Substitutions in a minibinder against a DUF2147 domain-containing protein

A phenylalanine on a loop of the target, a DUF2147 domain-containing protein, is the landmark of this site, with side chains from two helices of a 69-residue minibinder gathered around its ring. All the structures and changes in binding described here are computed, not measured.

Target sequence: MRALITALALTASLASAQTPPVASPYAALAGEWSVDLRVALTDPAYSKAMVLNIGTDRAITGSFYDSEILAGRAGTAQGRQCVAFRTTDGQGMYHSSACLIDGKMVGQTWAEGRNFVLPWTATRK

Starting binder: MPTYEEIKAEVARFPGGDVSQLNLDMMIAGFLADQSDPDKDAWRKRYFEQDKDDPEKWRLVPEEEARRR

Backbone model:
């Protein structure tokens, strides 16, 4: 008399077809920022919004100074997270870049062909 | 410190001579990098006039007027 071998059925739970949202490696850069554009800190308040949408491919869309970001990228090196992008307002093509330092964006804007750079800081809204 | 002719040459690079607040501030950052904040403000008021209808638009004043300011 041989006893019946009970087959242990391993039930594999099928994971939901819905993948959890993947955290963007650039989430700390994304979102809405207030850029302080005062050339002299004693000037009256002068700030403009910077809105950064950053995909997993590091592409940036959004706006700065009420102008659409035409091209942009995020990157990380040397322990810094940074953005660079282009805008235009009909008075020039502007190249902006900034790095996240101690919770603030520290950056500058260069007006192509005019040899001027305006440094600025930004705080998250 | 830039001469009036240097300022005028820079303004001429803008279509119609209309300078935005951003570009005026960039010009100040370039020309007056080593100046105090009050001196930057005094320079702006000496050489530029704000548009009556658009507070972010500026125009270079004539040289004789700049000398009087």
């Amino acid at each position: 008399m041989r006893a019946l071998i009970t087959a242990l059925a391993l039930t594999a739970s099928l994971a939901s077809a819905q993948t959890p949202p993947v955290a963007s490696p650039y989430a700390a850069l994304a979102g809405e920022w207030s850029v302080d554009l005062r050339v002299a800190l004693t000037d009256p308040a002068y700030s403009k919004a910077m809105v950064l949408n950053i995909g997993t491919d590091r592409a940036i869309t959004g706006s700065f100074y009420d102008s659409e970001i035409l091209a942009g990228r995020a990157g990380t090196a040397q322990g810094r997270q940074c953005v660079a992008f282009r805008t235009t307002d009909g008075q020039g093509m502007y190249h902006s870049s900034a790095c996240l330092i101690d919770g603030k964006m520290v950056g500058q804007t260069w007006a192509e062909g005019r040899n001027f750079v305006l440094p600025w800081t930004a705080t998250r809204k | 410190m830039p001469t009036y002719e240097e300022i005028k040459a820079e303004v001429a690079r803008f279509p119609g001579g209309d300078v935005s607040q951003l570009n005026l501030d960039m010009m100040i950052a370039g020309f007056l990098a080593d100046q105090s904040d009050p001196d930057k403000d005094a320079w702006r008021k000496r050489y530029f006039e704000q548009d009556k209808d658009d507070p972010e638009k500026w125009r270079l004043v004539p040289e004789e007027e700049a000398r009087r300011r």

That phenylalanine is F116, and binder residues E10, M26, M27 and F31 lie against it. The binder's second helix also meets target V39, Y46, Y65 and Y94, while its third helix faces the target loop from A40 to D43. Substitutions are always in the binder, each made on the running best and judged against it.

The first trial changes F to Y at position 31, and the binder is predicted to bind more strongly. Both rings rest on target F116 from the second helix, so the contacts do not explain the gain, though a hydroxyl may suit a ring edge near solvent. Y31 is carried forward.

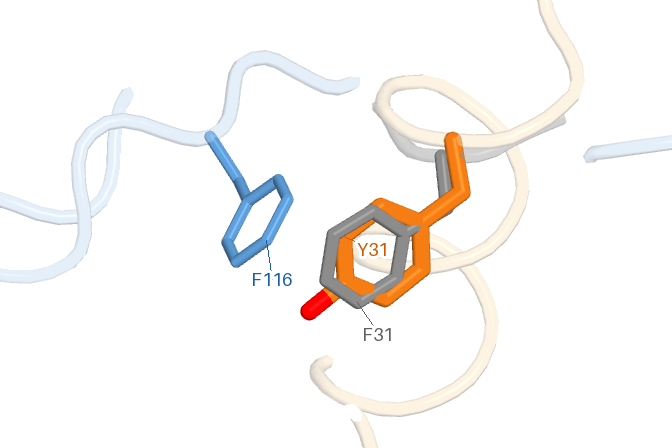
F to Y at position 31 beside target F116, with the old side chain gray, the new one orange and the target blue. These views use one predicted model apiece and draw its polar contacts as dashes; a bond that most other predictions lack is treated as absent in the text.

With Y to H at position 31 and K to M at position 40, the target is expected to be held far more weakly. Beforehand, binder Y31 lies on target F116, and K40 in the third helix only grazes target V39. The variant cannot be placed reliably on the target, so its contacts are unknown and neither substitution can be singled out. Both are dropped.

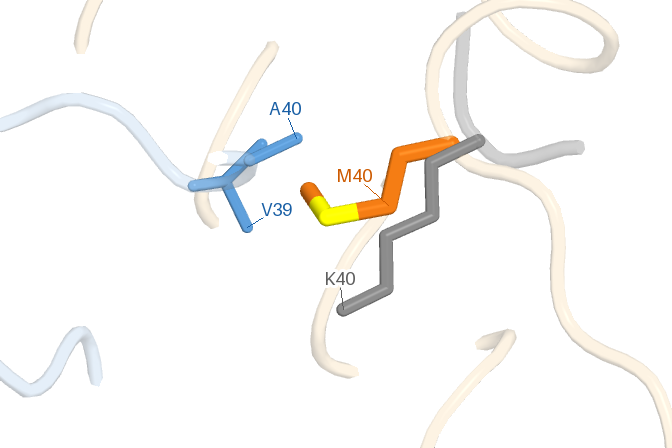
K to M at position 40 near target V39 and A40, with the variant superimposed on the earlier design's pose.

Upon changing D to N at position 25, the modelled complex forms more readily. The aspartate, in the second helix, sits against target V39 and L118, close to the negative charge of target D43. Asparagine keeps that packing, removes the charge and hydrogen bonds to the backbone of target L37. Relief of repulsion and the new bond probably outweigh the losses elsewhere, which include binder R13's hydrogen bond to the backbone of target G113. N25 joins the running best.

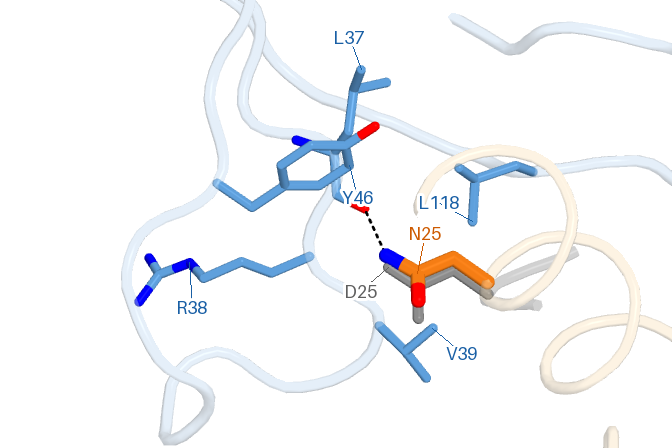
D to N at position 25 among target L37, R38, V39, Y46 and L118.

When you change L to Y at position 22, predicted affinity holds about level. This second-helix leucine touches target L37 and Y65 and makes a backbone hydrogen bond with target Y46. Tyrosine keeps all that and adds packing against target Y46, Y94 and L118, while binder M26 leaves target W110. There seems to be room for a ring but no net reward, and L22 stays.

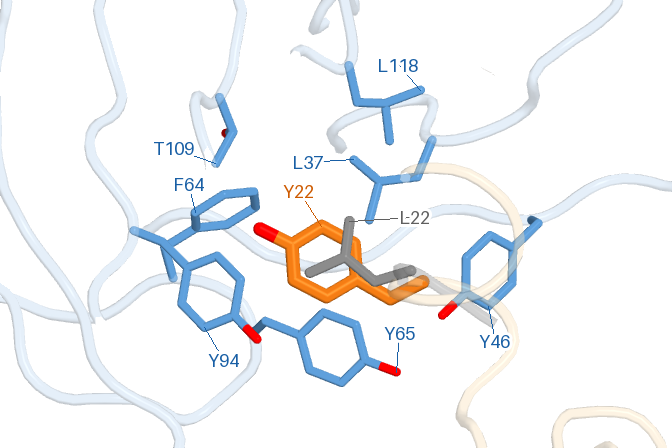
L to Y at position 22 among target L37, Y46, Y65, Y94 and L118.

If the binder takes D to I at position 18 and P to E at position 38, it is predicted to bind more strongly. Neither position, one in a loop and the other in the third helix, touches the target consistently before or after. Elsewhere, binder L22 regains target Y94 and binder R44 regains a salt bridge with target D43, while binder E10 and R13 lose contact with target R114. The effect is presumably indirect and cannot be assigned to either substitution. Both are kept.

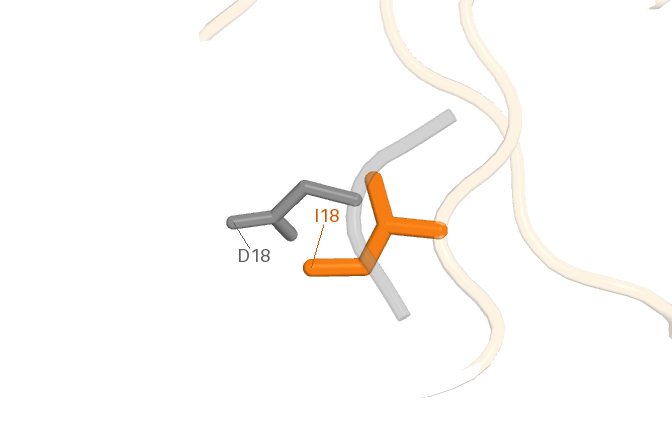
D to I at position 18, with no target residue near enough to be drawn.

Should F to E at position 14 be adopted, the target is expected to be held about equally tightly. The phenylalanine, in the loop after the first helix, leans on target R114, whereas glutamate forms a salt bridge with it. An arginine can partner either a ring or a carboxylate, and here the exchange looks even. The running best keeps F14.

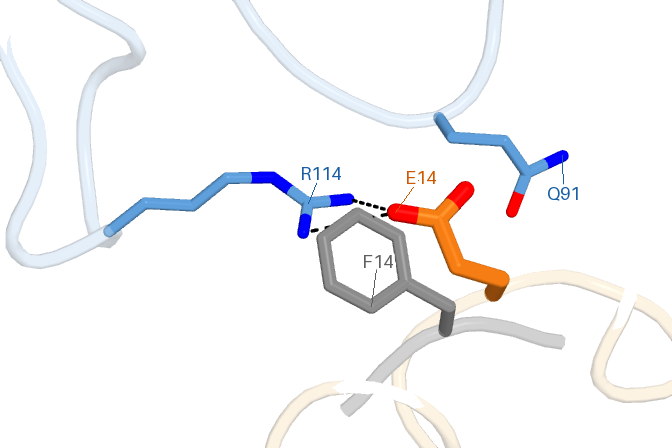
F to E at position 14 beside target Q91 and R114.

Upon changing Y to A at position 31, the complex is predicted to form less readily. Alanine cannot reach target F116 as tyrosine does and finds no other lasting partner, and binder L22 also slips off target Y94. The ring against F116 therefore seems to contribute, and Y31 remains.

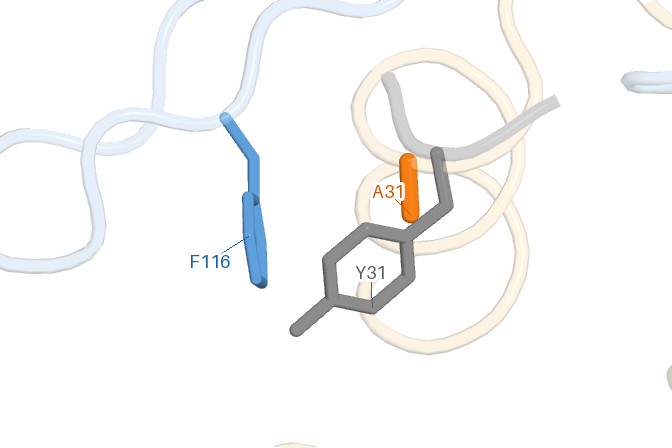
Y to A at position 31 beside target F116.

When you substitute N to I at position 25, computed affinity falls sharply. Isoleucine still meets target V39 and L118 and adds Y46, but its side chain cannot hydrogen bond to the backbone of target L37. Binder L22 also loses its backbone bond with target Y46. The likely cost is a polar backbone group covered by hydrocarbon and left without a partner. N25 is retained.

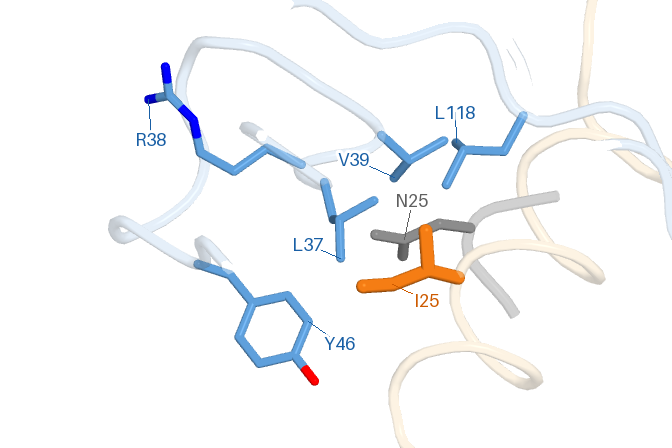
N to I at position 25 among target L37, R38, V39, Y46 and L118.

If the binder carries A to L at position 29, it is predicted to bind far less strongly. From the second helix, alanine just brushes target V39, V117 and L118. Leucine presses on V39 and L118, but binder N25 loses its contact with L118, and binder F14 and L22 lose target R114 and Y94, respectively. This suggests that the larger side chain props the helix away from the surface, and the substitution is discarded.

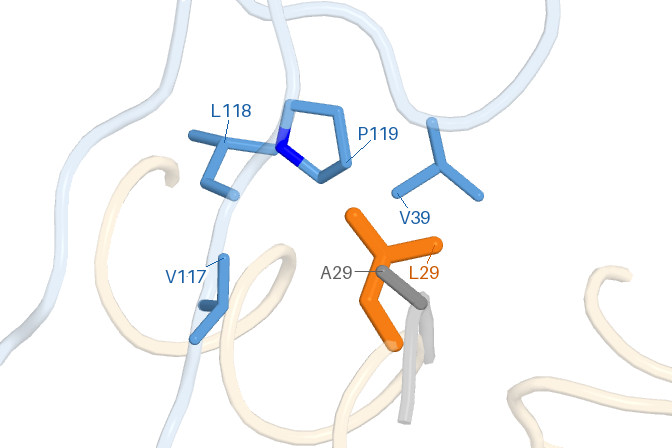
A to L at position 29 near target V39, V117, L118 and P119.

Should L to V at position 22 and Y to E at position 31 be adopted together, the modelled hold on the target is weaker. Valine keeps the backbone bond with target Y46 and the contact with Y65, but falls short of target L37 and Y94. Glutamate hardly reaches target F116, where tyrosine makes firm contact. Either loss of packing could account for the result, and neither substitution is kept.

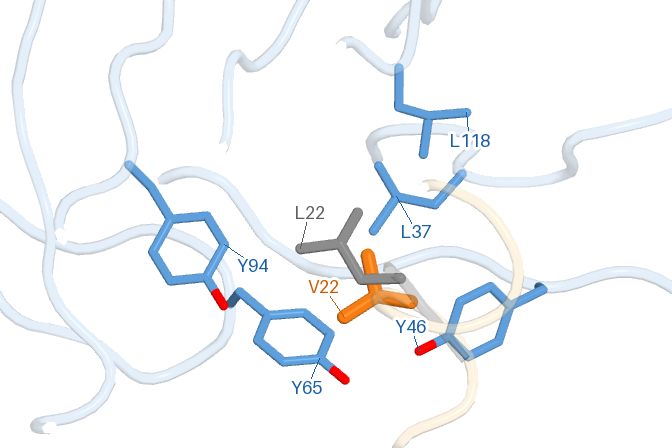
L to V at position 22 among target L37, Y46, Y65, Y94 and L118.

Upon changing N to M at position 25, the computed complex forms much less readily. Like isoleucine, methionine lies against target V39, Y46 and L118 and gives up the bond to the target's L37 backbone. Since a flexible chain also fares badly, the trouble is more likely the missing amide than isoleucine's branching. The running best is unchanged.

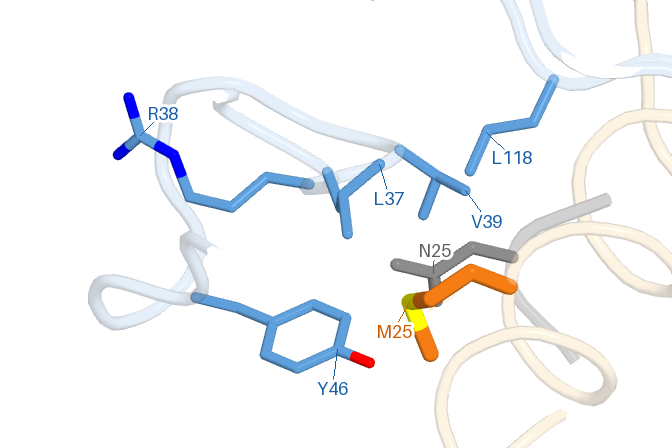
N to M at position 25 among target L37, R38, V39, Y46 and L118.

When you combine F to Y at position 14 with I to L at position 28, predicted affinity stays about the same. Tyrosine keeps the ring against target R114 and adds a hydrogen bond to it, while leucine takes over isoleucine's contact with target V39. Meanwhile binder M26 loses target W110, and binder R44 loses its salt bridge with target D43. The substitutions may each be neutral or may cancel, and neither goes forward.

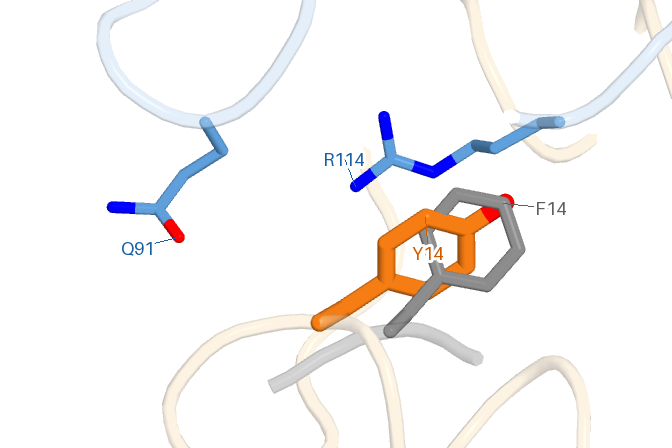
F to Y at position 14 beside target Q91 and R114.

If the substitution is I to Y at position 28, the binder is expected to bind far less strongly. Either side chain touches target V39 from the second helix, but with tyrosine, binder L22, N25 and D37 come away from target Y94, L118 and A40, respectively. The ring is probably too bulky to let the surrounding residues settle. I28 stays.

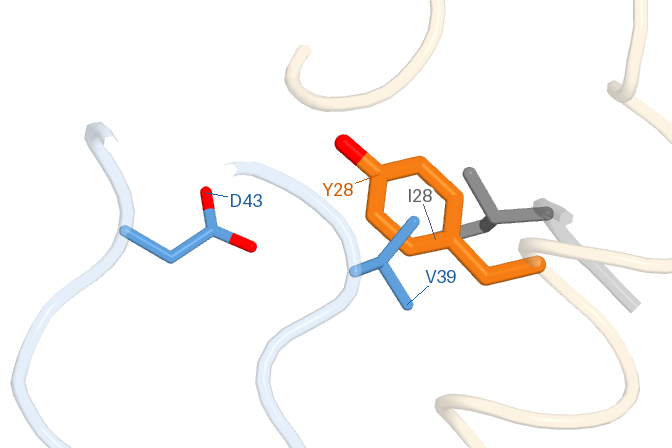
I to Y at position 28 near target V39 and D43.

Should K to H at position 40 and E to T at position 56 be adopted, the target is predicted to be held much more weakly. Position 40 only skims the target with either residue. Binder E56, in a loop, lies on target Y46 and forms a salt bridge with target K48, and threonine keeps only the Y46 contact. The lost charge pair is a plausible cause, but this trial does not isolate it, and the earlier pair that replaces K40 also fares badly. Both substitutions are set aside.

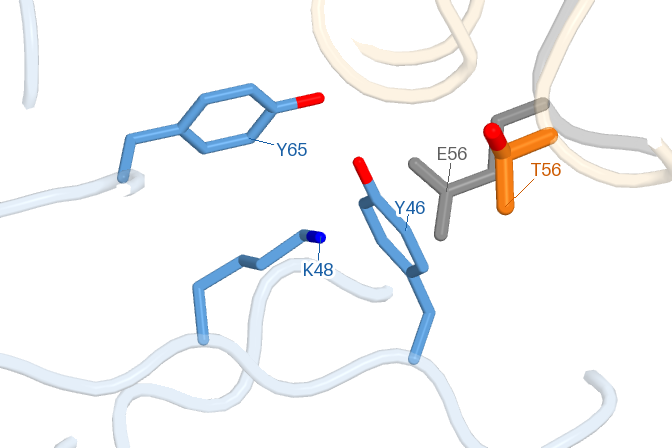
E to T at position 56 near target Y46, K48 and Y65.

When you pair E to L at position 10 with D to E at position 37, modelled affinity falls steeply. Leucine, in the first helix, touches target F116 as glutamate does. Binder D37 fits against target A40 and T42 and hydrogen bonds to the backbone of L41. The longer E37 keeps only A40 and brings its charge near target D43, which loses its salt bridge with binder R44. The contacts point toward position 37, although position 10 may share the cost. Neither is carried forward.

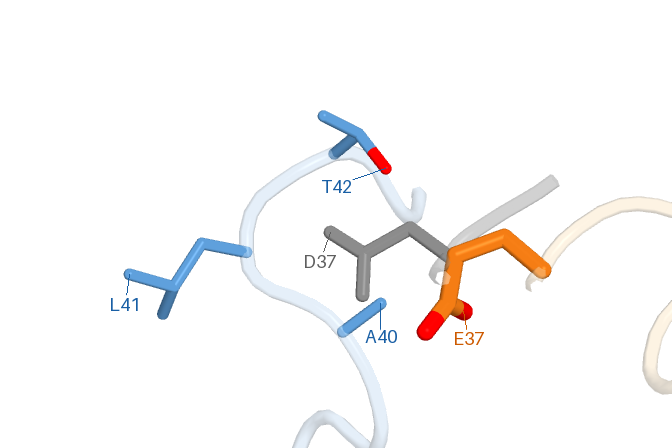
D to E at position 37 beside target A40, L41 and T42.

Upon changing D to V at position 37 alone, the complex is expected to form less readily. Valine touches target A40 but loses both T42 and the bond to the L41 backbone, and binder R44 again parts from target D43. This target loop appears to suit a short polar side chain that can accept a backbone hydrogen bond. D37 remains.

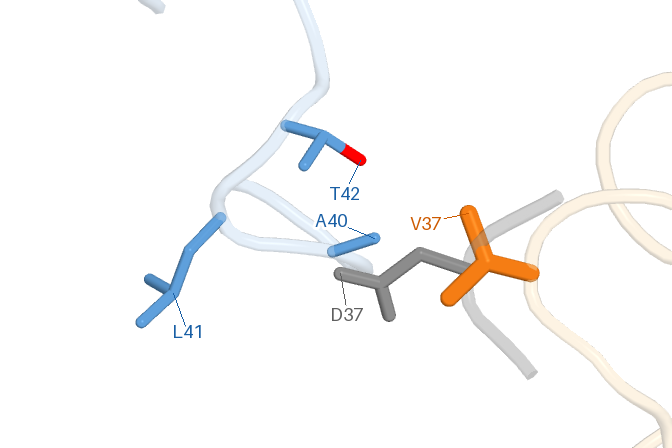
D to V at position 37 beside target A40, L41 and T42.

The best design of the series carries D to I at position 18, D to N at position 25, F to Y at position 31 and P to E at position 38, and it is predicted to bind far more strongly than the start.

Final binder: MPTYEEIKAEVARFPGGIVSQLNLNMMIAGYLADQSDEDKDAWRKRYFEQDKDDPEKWRLVPEEEARRR

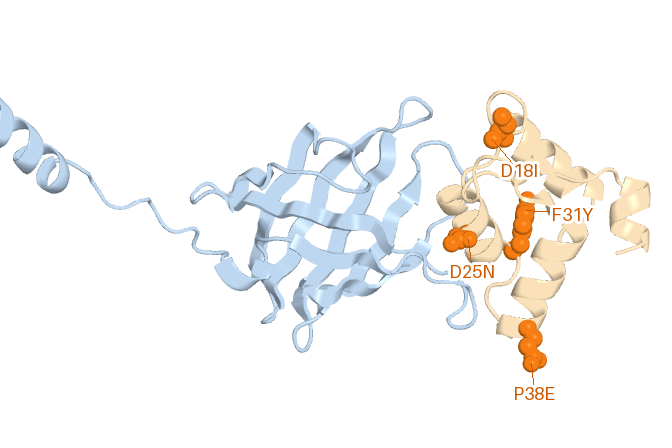
The whole final complex, with the target pale blue, the binder pale orange and the side chains that differ from the start as orange spheres.

Against this target, the predictions favor a closely seated helix with an aromatic ring, preferably tyrosine, at position 31 against target F116, and asparagine at 25 bonding to the backbone of target L37. They favor a small residue at 29, a moderate aliphatic one at 28, and leucine or tyrosine at 22. Binder N23 bonds to target Y94 and R114, and binder M26 and M27 help cover F116, although no trial varies them.

Around that helix, the predictions favor aspartate at 37 for the target's L41 backbone and, less certainly, glutamate at 56 opposite target K48, with lysine left at 40. Position 14 accepts a ring or an acid beside target R114, and binder I18 and E38 help when introduced together, without steady contact. The things to avoid are a hydrophobic or acidic residue at 25, added bulk at 28 or 29, and loss of the ring at 31 or the short carboxylate at 37.